User: The target is a PIN domain-containing protein from Sulfolobaceae: MDNLLKFSGFNISSSGSTVDTLILLYPKLINLACLYIFNMFAVISPSAFGKLKEILGSNKNYKFVITTLGVSFAIKSGIDIDSALDRGVIVRAFSHKPPKVGNLPQYESEAIMVAFELNALLIAEDKDVINKAKELGVNAIPIEELLASS

The starting nanobody, numbered sequentially along its chain, is: QVQLQESGGGLVQAGGSLRLSCAASGRTFRRYLMGWFRQAPGKEREFVAAVNLFDDKTYYADSVKGRFTISRDNAKNTVFLQMNSLKPEDTAVYYCAGIRRYIDEFYEENFDYWGKGTQVTVSS

Predicted structure:
Amino acid sequence: MDNLLKFSGFNISSSGSTVDTLILLYPKLINLACLYIFNMFAVISPSAFGKLKEILGSNKNYKFVITTLGVSFAIKSGIDIDSALDRGVIVRAFSHKPPKVGNLPQYESEAIMVAFELNALLIAEDKDVINKAKELGVNAIPIEELLASS
Amino acid sequence: QVQLQESGGGLVQAGGSLRLSCAASGRTFRRYLMGWFRQAPGKEREFVAAVNLFDDKTYYADSVKGRFTISRDNAKNTVFLQMNSLKPEDTAVYYCAGIRRYIDEFYEENFDYWGKGTQVTVSS
């Protein structure tokens, strides 16, 4: 039985998919148009945790994000996540119970879904993670591409 | 700007088959769920079929279940509707539509992207 559409009188959204965006106005540009600088989010998939130091030190204009399942994965795997947390990496959970994305483990699925929700860049090393993210319209790049764009 | 483009509509005899395609043009855009609606003259638009792009779960209206199949081509950002055993009551303009954000329940007003539609006509 397909539960395709529910017409139970339930509303569909509270505020839409609002991204936390810091808007900065350049004072000198008030007359033309508000030129603003958004701090873009970049989600780091667990596949990229082996290079967290390089990613966080890349001098890129991003708010870096890891997921709650990503933190749990790092702890269980013995990956040093504490130094990233001390450097102010944002920890986010997906706002809903995420489905499993393709054949990916749930900690990778959450990274994709948080990037999807935030309209954020996804940084990953695993090509299957990158490819699945792209199928969903998530901008996903490998670590090499992030570090090469300077 | 995301633009959905349907193709594959046309005239077919009852009992025949058609395959509709929906392709996206423009830049990469977020897609949680893609699907098809249809509208016959003088009637309200109604849901036909959908696929969740996260887990590939499919959904069908009761009126088309067993005759229509939704599928997708992961490499080409294309969604298909295979329509078999067509009946005159399937005559309608078929619209491709999509939801860009994750939600737990699907309502027509949640669909953010819409194509221009393609005519399907099933003769007796």

Model: Every structure and effect described here is computed by a model rather than measured.

User: What does R30W do to the nanobody?

Model: It comes out far behind in the prediction. In CDR1, R30 hydrogen-bonds to the backbone of target F116 and lies against F116 and N119. With tryptophan, the model finds no reliable placement, perhaps because a rigid ring cannot reproduce arginine's reach and hydrogen bonding. The starting design remains the reference.

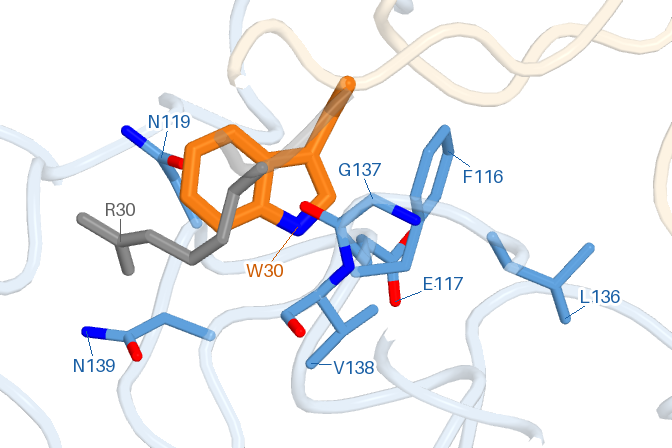
R30W near target F116 and N119, with the old side chain gray, the new one orange and target residues blue. In every panel, a dashed line is a polar contact in that particular model; the description keeps to bonds found in a majority of the models.

User: What about D55I in CDR2?

Model: The predicted effect is strongly negative. D55 only grazes target K100, yet isoleucine leaves the binding geometry uncertain. Losing a negative charge near that lysine may matter.

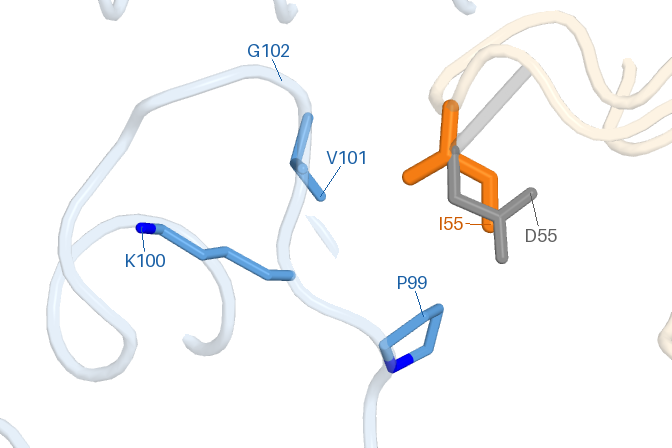
D55I laid onto the earlier pose, near target P99 and K100.

User: And D55F?

Model: This design is also much less likely to bind, by the model, and has no dependable pose. An aromatic ring apparently cannot replace the small acid beside target K100.

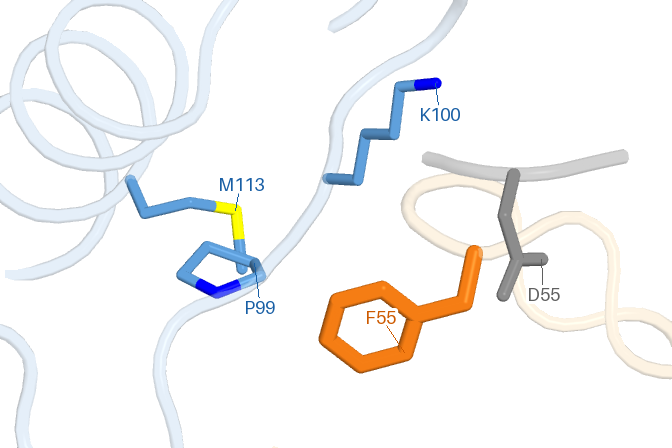
D55F with target P99, K100 and M113.

User: How does L53I/F54M fare in that loop?

Model: It comes out ahead in the prediction and becomes the reference. L53 scarcely reaches target L136, whereas I53 packs against E135 and L136 and hydrogen-bonds through its backbone to K132. M54 keeps F54's contacts with target V101 and M113 and its backbone hydrogen bond with G102, trading F116 and L136 for P99. The binder's Y102 loses touch with P99. A branched side chain beside a flexible one may fit this largely nonpolar surface better, but neither change can be credited alone.

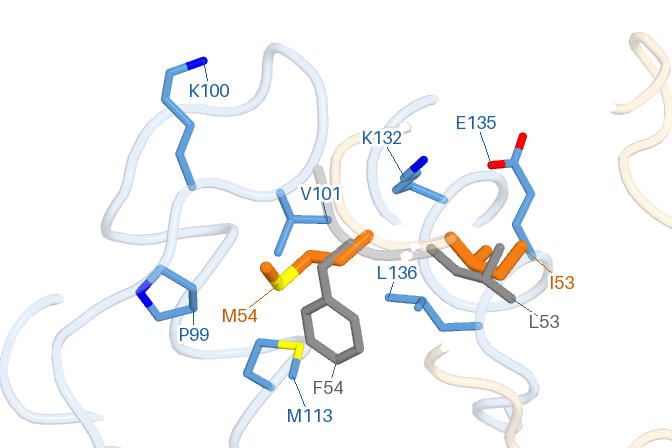
L53I/F54M among target P99, V101, M113, K132, E135 and L136.

User: What happens with R101T in CDR3?

Model: It is expected to reduce affinity sharply. R101 only brushes target F116, so its contacts do not explain why the threonine design lacks a convincing pose.

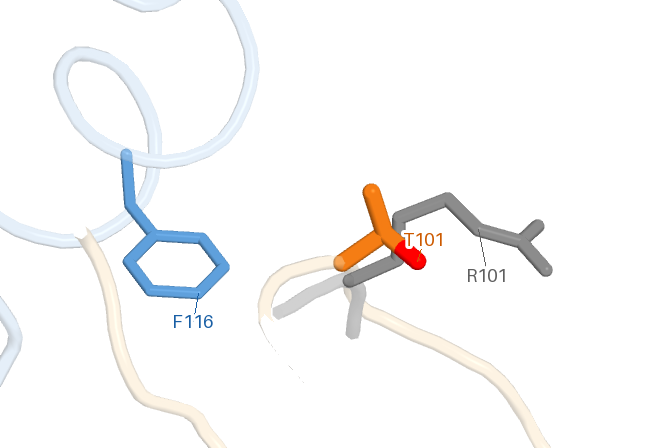
R101T laid onto the earlier pose, beside target F116.

User: And R31W in CDR1?

Model: The design falls far behind in the prediction, with no settled placement. R31 donates a hydrogen bond to the backbone of target E135 and shares a backbone-to-backbone bond with L136. Tryptophan probably cannot supply the first and may disturb the second.

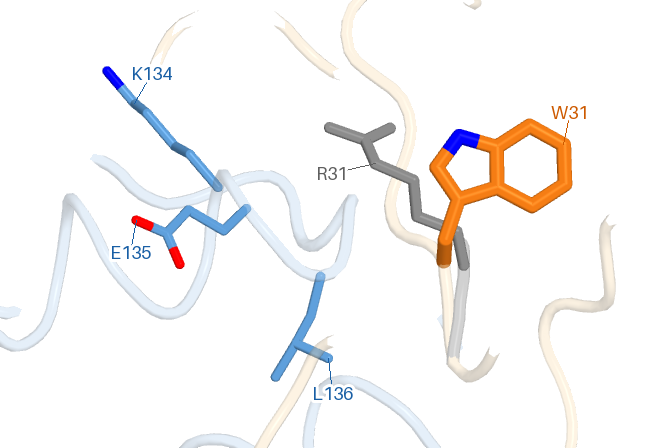
R31W laid onto the earlier pose, near target K134, E135 and L136.

User: What does R30Q/D56Q do?

Model: Its predicted effect is heavily negative, and the pose becomes unreliable. Glutamine is shorter than arginine and uncharged, so it may miss R30's bond to the target F116 backbone. D56Q also removes a CDR2 acid lightly touching target K132. Either could be responsible.

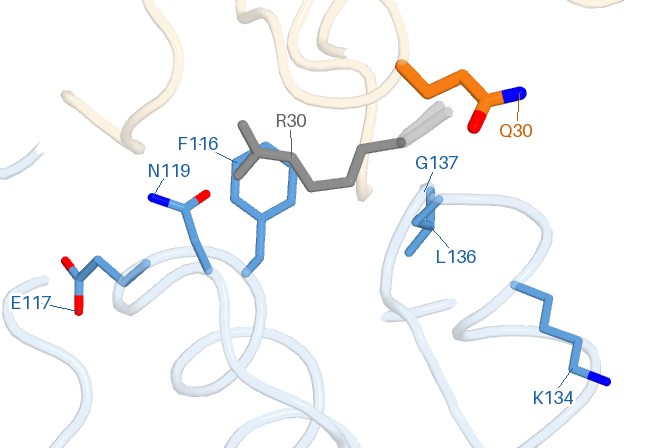
The R30Q change with target F116, E117 and N119.

User: How about R31N?

Model: By the model, binding is far less likely, and no clear pose emerges. Asparagine can donate hydrogen bonds, but since both it and tryptophan fall short, the target E135 backbone seems to favor arginine's length or charge.

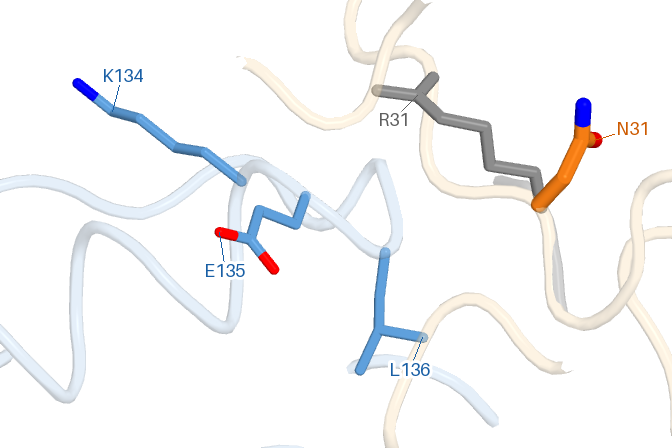
R31N laid onto the earlier pose, near target K134, E135 and L136.

User: What about R30E/I53T?

Model: A large drop in affinity is expected. Glutamate cannot donate R30's hydrogen bond to target F116, while threonine puts a smaller, polar group where I53 meets target E135 and L136. The model cannot place this design with confidence, and the two effects are inseparable.

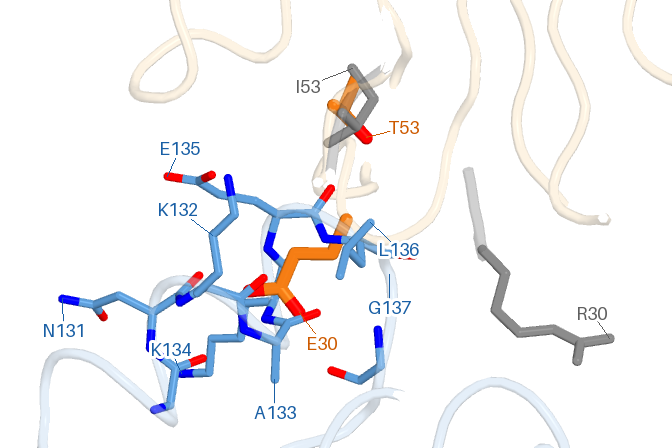
R30E/I53T laid onto the earlier pose, with target K132, E135 and L136.

User: And D55Y?

Model: It lands far behind the reference in the prediction, again without a trustworthy pose. All three replacements are larger and uncharged, suggesting that the spot beside target K100 prefers aspartate's charge or size, or that the loop needs it for its shape.

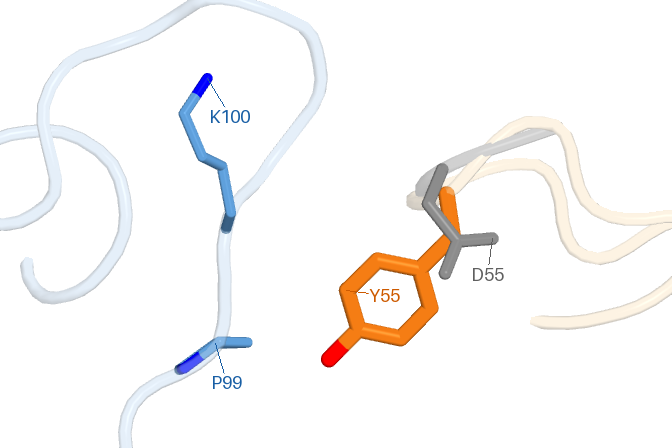
D55Y laid onto the earlier pose, near target P99 and K100.

User: What is the effect of R30G/Y102V?

Model: Strongly negative in the prediction, with the placement left in doubt. Glycine removes the side chain that engages target F116 and N119. In CDR3, valine replaces a ring resting on target F94, H96 and M113. Both plausibly cost contact, in unknown shares.

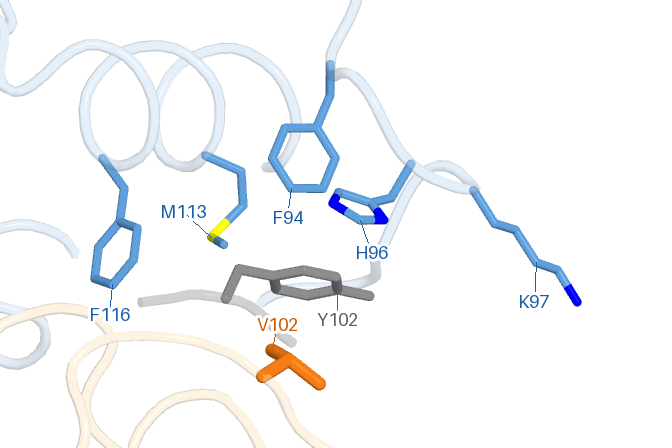
The Y102V change laid onto the earlier pose, near target F94, H96 and M113.

User: And Y102F?

Model: This is expected to enhance affinity, and the design becomes the reference. F102 retains the contacts with target F94, H96 and M113 and adds F116 and E117. Dropping the hydroxyl may let the ring settle more closely into this largely hydrophobic patch. The gain comes even though binder I53 loses its bond to target K132, and binder M54 its contact with P99.

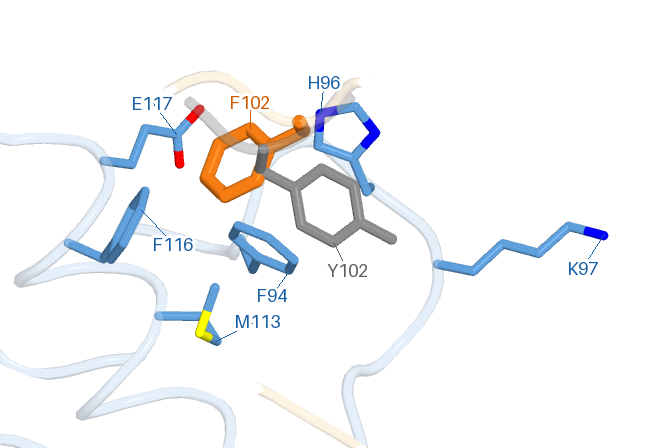
Y102F among target F94, H96, M113, F116 and E117.

User: How does Y32H/F102W do?

Model: It is much less likely to bind, by the model, which gives no firm pose. In CDR1, histidine replaces a tyrosine that now only skims target F116. Tryptophan may be too large for F102's place among target F94, H96 and M113, though the pairing leaves that unproven.

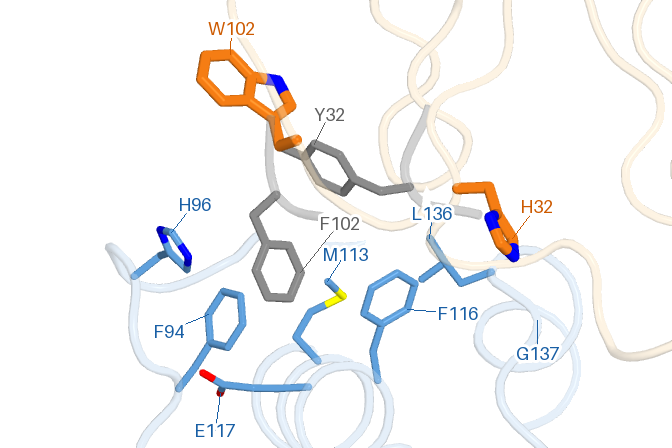
Y32H/F102W laid onto the earlier pose, with target F94, H96, M113 and F116.

User: What about R31W/R100F?

Model: The pair comes out far behind in the prediction and cannot be placed reliably. It removes the arginine that bonds to the target E135 backbone and lies against L136. R31W alone already carries a large penalty, so little can be inferred about R100, a CDR3 residue at the fringe of target F116.

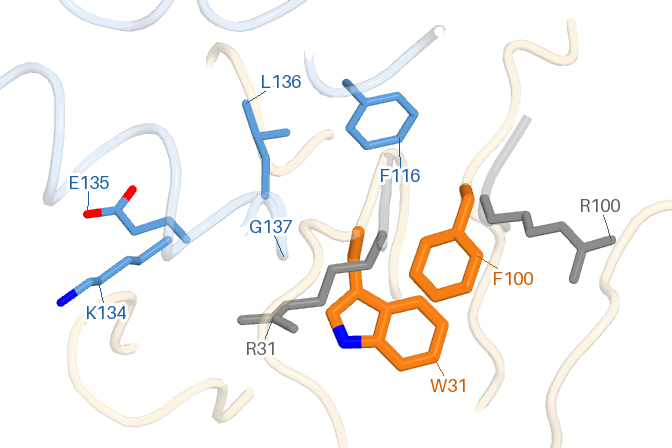
R31W/R100F laid onto the earlier pose, with target F116, E135 and L136.

User: And R100K?

Model: The predicted effect is essentially neutral, so the reference stays. Lysine keeps the positive charge and the same faint contact with target F116, suggesting that arginine's particular head group matters little here.

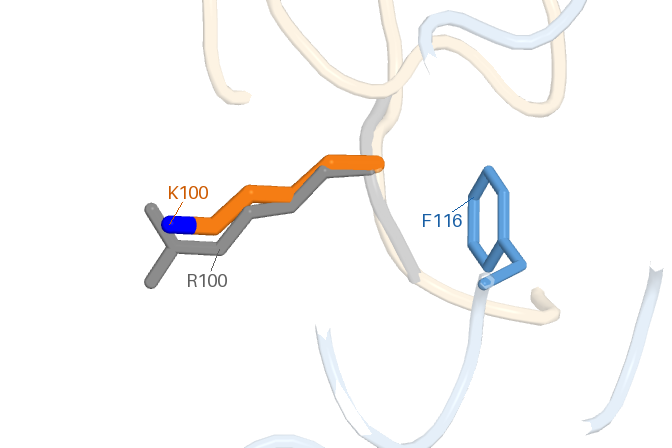
R100K beside target F116.

User: What does Y32I do?

Model: The design is more likely to bind, by the model, and becomes the reference. Where Y32 only skims target F116, I32 packs against it, and the pose shifts. Binder M54 gains target P99 and L136 but loses V101, while binder F102 gains P99 and loses F116. A compact hydrophobic side chain may suit the F116 ring better, although the rearrangement could contribute too.

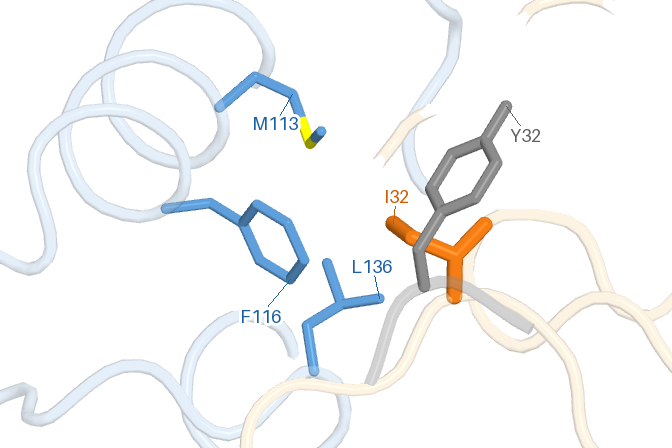
Y32I with target M113, F116 and L136.

User: Which design is best overall?

Model: The one carrying Y32I/L53I/F54M/Y102F comes out far ahead of the start in the prediction, though its modelled interface is only moderately confident.

Its sequence is: QVQLQESGGGLVQAGGSLRLSCAASGRTFRRILMGWFRQAPGKEREFVAAVNIMDDKTYYADSVKGRFTISRDNAKNTVFLQMNSLKPEDTAVYYCAGIRRFIDEFYEENFDYWGKGTQVTVSS

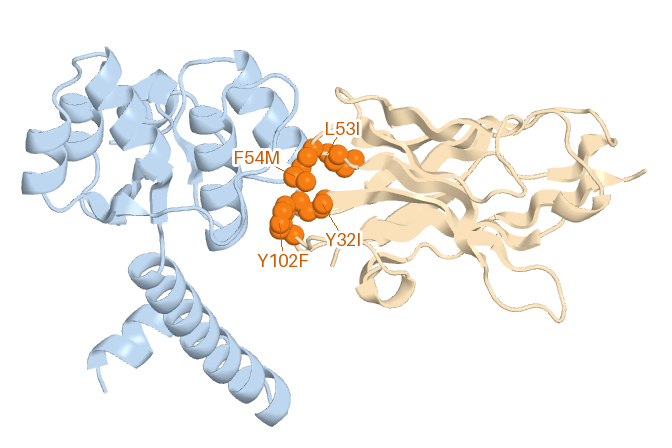
The whole final complex, with the target pale blue, the binder pale orange and the changed side chains as orange spheres.

User: What does this target want from a binder?

Model: The predictions favor moderately sized hydrophobic side chains across its nonpolar surface. Binder I32 meets target F116, I53 meets E135 and L136, M54 meets P99, M113 and L136, and the F102 ring meets F94, H96, P99 and M113.

They also favor keeping the polar anchors. Binder R30 and R31 hydrogen-bond to the backbones of target F116 and E135, and the main chains of R31 and M54 bond with target L136 and G102. In the binder's framework, R72 forms a salt bridge and N74 a hydrogen bond with target E135, though neither position is varied here.

The changes to avoid, by the model, are replacing binder R30 or R31, putting a large uncharged residue at D55, and shortening R101 to threonine. Valine and tryptophan at binder position 102 are also suspect, though each appears only alongside another change. Light contact does not make a position free to change: binder R100 accepts lysine, but D55 and R101 tolerate none of the replacements tried.